The target is a Fido domain-containing protein from Nitrosotalea, possibly a single domain of it. The binding site is mostly helical, mixing hydrophobic and charged side chains, and the binder is a 125-residue nanobody.

Target sequence: MPINHTMYKKVEAMQIRYLEKSLVIELNKKIIVEWNERHPELPEYISESGSGLDEVLSIVEKTGNDEVDHKDKIIVKAAHLLGGIPWAQSFSGANKRTAILSTTIFLRRNGLSIKFPPEEQRELRQLLFKIQEERGGLQTEIIDRLILYIRKNTKPL

Starting nanobody: QVQLVESGGGLVQTGGSLRLSCAASGRAFLLFATGWFRQAPGKEREFVSSINWFTEEIFYANSVKGRFTISRDNAKNTVYLQMNSLKAEDTAVYYCAAVRSFWADYRDPSSYSYWGQGTQVTVSS

This is the structural model for those sequences.
Amino acid sequence: MPINHTMYKKVEAMQIRYLEKSLVIELNKKIIVEWNERHPELPEYISESGSGLDEVLSIVEKTGNDEVDHKDKIIVKAAHLLGGIPWAQSFSGANKRTAILSTTIFLRRNGLSIKFPPEEQRELRQLLFKIQEERGGLQTEIIDRLILYIRKNTKPL
Amino acid sequence: QVQLVESGGGLVQTGGSLRLSCAASGRAFLLFATGWFRQAPGKEREFVSSINWFTEEIFYANSVKGRFTISRDNAKNTVYLQMNSLKAEDTAVYYCAAVRSFWADYRDPSSYSYWGQGTQVTVSS
């Protein structure tokens, strides 16, 4: 029996495609290079390592797996990526921007697009700033709010 | 500074195949995507195909879907365009181009910051 295009897409989407550490580091470098070109009097340093990034990526792989719906697994993982990078301060600069771009790429590799409405961008940045200030473990209250934000603003590709 | 060099063009009969290459050098780490465009004599440059290096998303112009395949070799910073079942209307100068912005429309030539010099593809009966 022929398998239609929709069935093939569903089978492929059941596997979660994670970002490699080197990809996230490369994104941070690109963001900082673009910033430095536009703002040569306010240059940001490029760290060659993603400090704490291994821990963040490990959390992303381990979280969300108990969700029944595949989309919800992806959204929970995306929230931990989005919050985890600024929480760990993985880079010397551009942590929030790197988190946003990394999360966007992660979602798209997994069949979801995200929008960042201008009227909601201030709230998102405030959540990412607050999670960056946390001194203990990754705060579940802030992560839960990031999950809600991502769920509200994502759609299938 | 990024330099793009196309290769693999030539003369081929209708129904034949060619494989174009686009090698990126210099600060290639700046790039998010590679695209192929073509321009026939007396016509405007048109989109052929693109590949995003990070999302792995691929787009094709409708006129080439099913006949052309784009792929990337990350280790060589090289993108390929496999062109099968070539037709006379595929005759054009083929350009590779590269996008520096993640948020760009990859089908729009104005989104592309770097361009190669082009390689001629001629399909004869």

Numbering is sequential along each chain, without an antibody scheme. The site centres on target residues Leu23 to Glu37 and Ile100 to Arg109. Every structure and effect on binding here comes from computation, not experiment. Each round modifies the baseline, the best design so far.

## Round 1: position 56

What does Glu56Trp do in CDR2? It is predicted to improve binding and becomes the baseline. Glutamate formed a salt bridge with target Arg17, whereas tryptophan lies against both Arg17 and Arg109. A broad aromatic ring may suit these arginines' flat, charged ends better than an acid does.

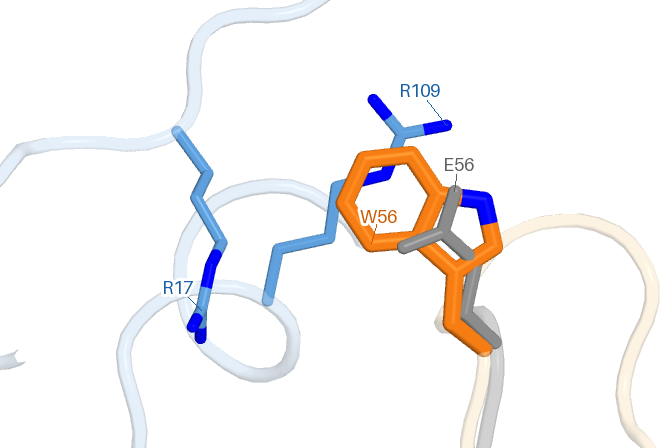
Glu56Trp beside target Arg17 and Arg109, with the old side chain gray, the new one orange and target residues blue. In every panel, a dashed line is a polar contact in that particular model; the description keeps to bonds found in a majority of the models.

## Round 2: position 32

How does Phe32Tyr fare in CDR1? The modelled interface is about as good as before, so the baseline stays. The ring still meets target Lys30 and Leu101 but leaves Leu27, and binder Arg100 loses its salt bridge to target Glu34.

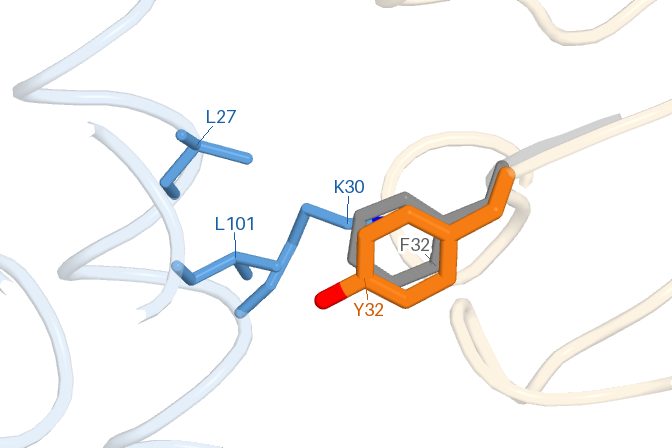
Phe32Tyr with target Leu27, Lys30 and Leu101.

## Round 3: position 100

What happens with Arg100Lys in CDR3? Predicted binding weakens, and arginine stays. Lysine keeps the salt bridge to target Glu37 but not Glu34. Arginine's wider charged group may fit better, though round 2 lost the same bridge at no evident cost.

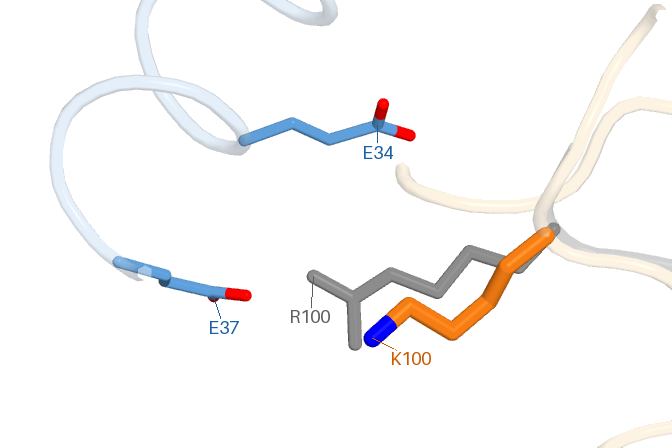
Arg100Lys with target Glu34 and Glu37.

## Round 4: CDR1

What comes of Arg27His/Phe29Ile/Leu30Lys? The modelled interface deteriorates, and the set is dropped. Histidine gives up the salt bridge to target Glu37, which the binder's new lysine takes over while losing leucine's backbone hydrogen bond to target Lys30. Isoleucine shifts from target Lys29 to Glu26 and Lys30. No single change can be blamed.

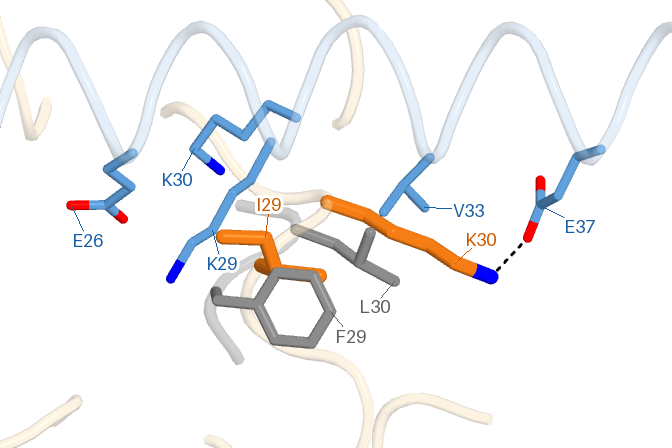
Phe29Ile and Leu30Lys with target Glu26, Lys29, Lys30, Val33 and Glu37.

## Round 5: positions 29 and 102

And Phe29Thr/Phe102Trp? The pair is predicted to impair binding severely and is discarded. Binder Phe29 rested on target Lys29, and Phe102 on target Leu101, Thr104 and Ile105. The variant cannot be placed reliably, so lost coverage from threonine and crowding from tryptophan are only guesses.

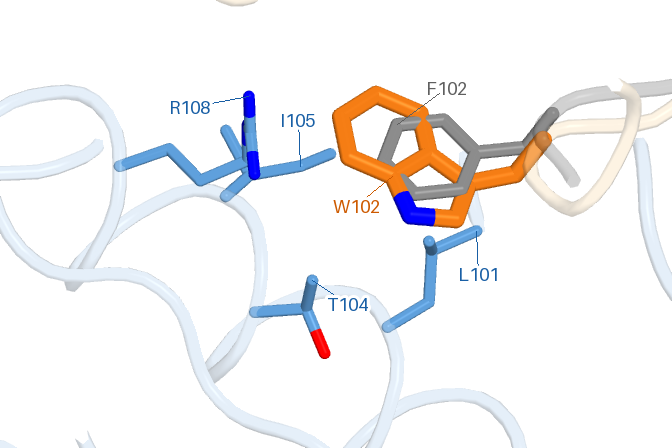
Phe102Trp with target Leu101, Thr104, Ile105 and Arg108.

## Round 6: CDR1 and CDR2

Where does Arg27Asn/Phe32Tyr/Phe54Tyr lead? The modelled interface improves, and all three changes enter the baseline. Tyr54 keeps phenylalanine's contacts with target Leu23, Glu26, Leu27, Lys30 and Ile105, plus the backbone hydrogen bond to Arg109, while adding hydrogen bonds to Glu26 and Lys30. Asn27 only grazes target Glu37, and binder Arg100 lets go of Glu34.

Phe32Tyr alone made little difference, so the hydroxyl at 54 is a plausible source of the gain, although it is never tested separately.

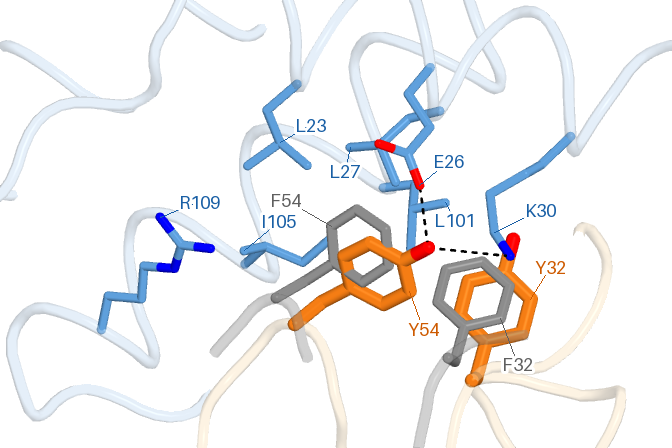
Phe54Tyr and Phe32Tyr with target Leu23, Glu26, Leu27, Lys30, Leu101, Ile105 and Arg109.

## Round 7: position 57

What is the effect of Glu57Tyr in CDR2? It is predicted to impair binding, so glutamate remains. The acid lay along target Arg108 and paired with its charge; tyrosine meets target Leu157 instead. Binder Phe102 picks up contact with Arg108, but this apparently cannot replace the salt bridge.

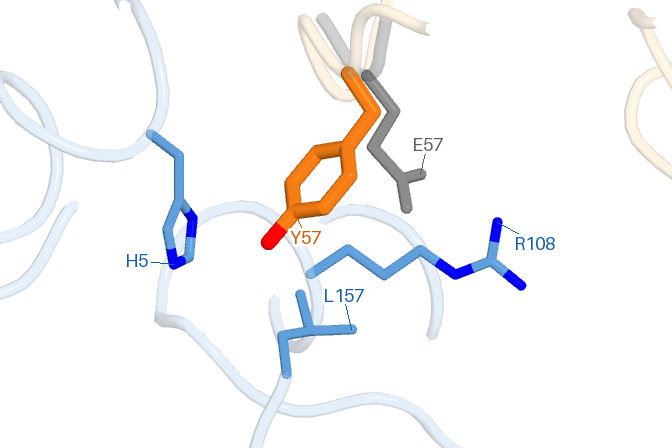
Glu57Tyr with target His5, Arg108 and Leu157.

## Round 8: position 102

How does CDR3 respond to Phe102Val? The modelled interface worsens, and the baseline holds. Phenylalanine spanned target Leu101, Thr104 and Ile105, while valine reaches only Leu101, suggesting that this patch needs size as well as hydrophobicity. Binder Tyr54 also loses its hydrogen bond to target Lys30.

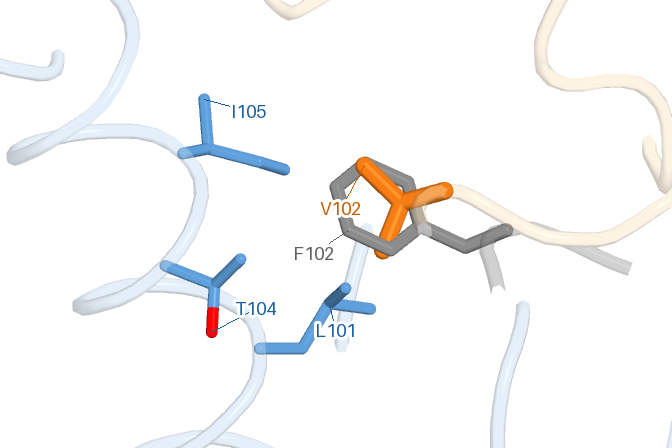
Phe102Val with target Leu101, Thr104 and Ile105.

## Round 9: positions 32, 33 and 56

What about Tyr32Pro/Ala33Gly/Trp56Glu? Predicted binding falls sharply, and none is kept. No dependable complex emerges. In the baseline, Tyr32 touches target Lys30 and Leu101, while Ala33 and, by now, Trp56 lack consistent contacts. Proline beside glycine could reshape CDR1, but the set also reverses round 1.

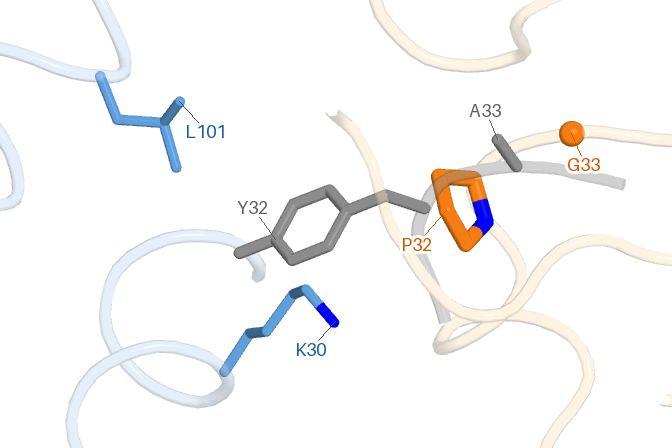
Tyr32Pro and Ala33Gly with target Lys30 and Leu101.

## Round 10: positions 30 and 56

How do things go with Leu30Gln/Trp56Asp? Together they are predicted to impair binding and are set aside. Leucine covered target Lys30, Val33 and Glu34; glutamine retains only Val33. Aspartate forms a salt bridge with target Arg17, while binder Tyr54 loses its hydrogen bond to target Lys30. As in round 1, the design pairing an acid with Arg17 comes second.

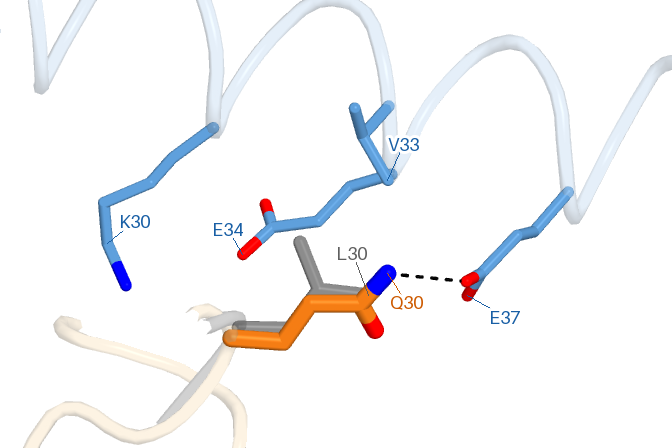
Leu30Gln with target Lys30, Val33, Glu34 and Glu37.

## Round 11: position 55

What does Thr55Leu bring to CDR2? The modelled interface deteriorates, so threonine stays. Both residues touch target Ile105 and Arg108, but other contacts shift: binder Tyr32 leaves target Leu101, and Tyr54 loses its hydrogen bond to target Lys30. The larger side chain may nudge the loops out of position.

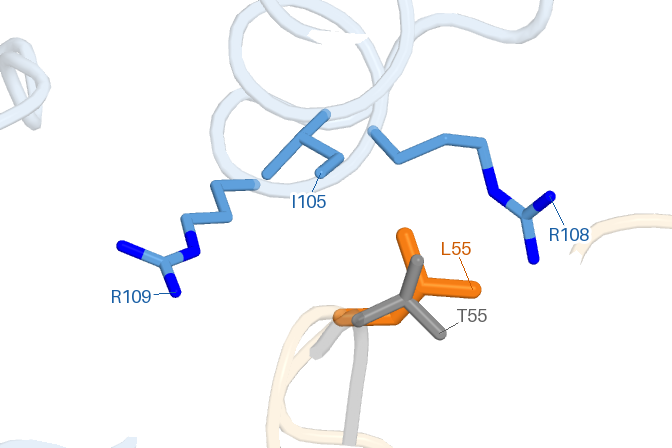
Thr55Leu with target Ile105, Arg108 and Arg109.

## Round 12: positions 27, 30 and 54

What follows from Asn27Ala/Leu30Gln/Tyr54His? Binding is predicted to suffer, and the baseline stands. Histidine still hydrogen-bonds to target Lys30 and Arg109 but loses Glu26 and Leu27. Glutamine trades leucine's contacts for a hydrogen bond to target Glu37, alanine makes no lasting contact, and binder Phe29 releases target Lys30. Reduced coverage of this helix may explain the combined result.

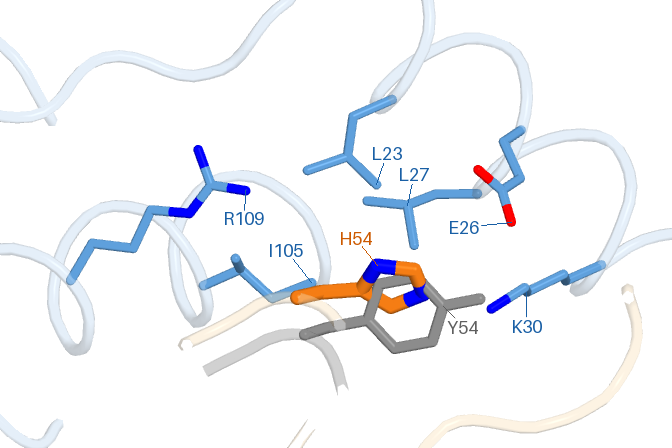
Tyr54His with target Leu23, Glu26, Leu27, Lys30, Ile105 and Arg109.

## Round 13: positions 31 and 58

How does Leu31Val/Ile58Thr turn out? The pair is predicted to improve binding and joins the baseline. Valine keeps leucine's backbone hydrogen bond to target Lys30, and neither residue at 58 steadily touches the target. The contacts do not explain the gain.

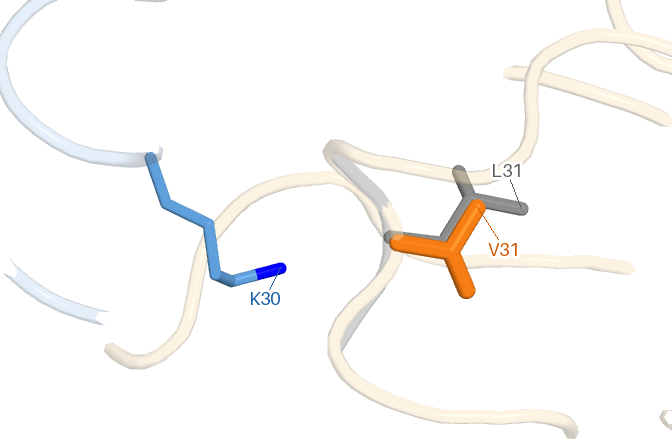
Leu31Val with target Lys30.

## Round 14: positions 29 and 57

What results from Phe29Tyr/Glu57Gln? The modelled interface deteriorates greatly, and both are dropped. Phenylalanine lay across target Lys29, Lys30 and Val33; tyrosine keeps only Lys29 and the backbone hydrogen bond to Lys30. Uncharged glutamine loses the salt bridge to target Arg108, echoing round 7, though either change could contribute.

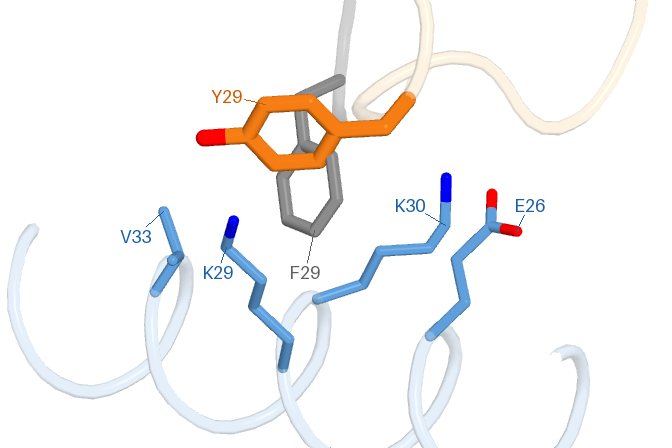
Phe29Tyr with target Glu26, Lys29, Lys30 and Val33.

## Round 15: positions 32, 54 and 102

What does Tyr32Arg/Tyr54Gly/Phe102Glu do? It is predicted to impair binding heavily and is not adopted. No trustworthy binding arrangement is found. The old rings covered target residues including Leu23, Leu101 and Ile105, a hydrophobic surface that glycine and two charged side chains probably suit poorly.

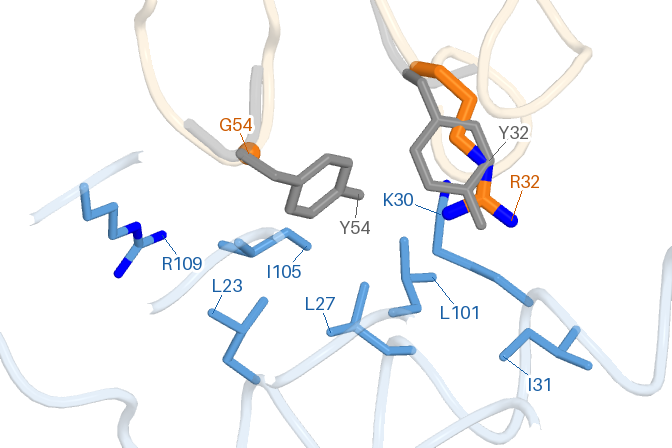
Tyr54Gly and Tyr32Arg, laid onto the earlier design's pose, with target Leu23, Leu27, Lys30, Ile31, Leu101, Ile105 and Arg109.

## What this target wants

The best design comes from round 13 and carries Arg27Asn/Leu31Val/Phe32Tyr/Phe54Tyr/Glu56Trp/Ile58Thr. Its interface is confidently modelled, and its predicted binding is far better than the starting nanobody's.

Final nanobody: QVQLVESGGGLVQTGGSLRLSCAASGNAFLVYATGWFRQAPGKEREFVSSINWYTWETFYANSVKGRFTISRDNAKNTVYLQMNSLKAEDTAVYYCAAVRSFWADYRDPSSYSYWGQGTQVTVSS

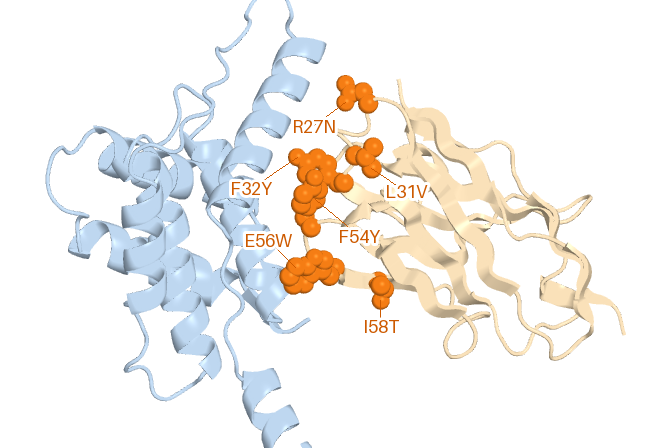
The final complex, with the target pale blue, the binder pale orange and side chains that differ from the start as orange spheres.

The predictions favor an aromatic core. Binder Tyr54 covers target Leu23 and Ile105 while hydrogen-bonding to Glu26 and Lys30. Binder Phe102 and Trp103 cover the area around target Leu101 and Thr104, and position 32 accepts phenylalanine or tyrosine. In CDR1, Phe29 and Leu30 lie against target Lys30 and Val33, though their replacements were only tested in combination.

Around that core, the models prefer Glu57 opposite target Arg108, Arg100 opposite target Glu37, a compact threonine at 55, and tryptophan over an acid at 56. They argue against shrinking Phe102, putting leucine at 55, removing the charge at 57, or replacing the core rings together with charged or tiny residues.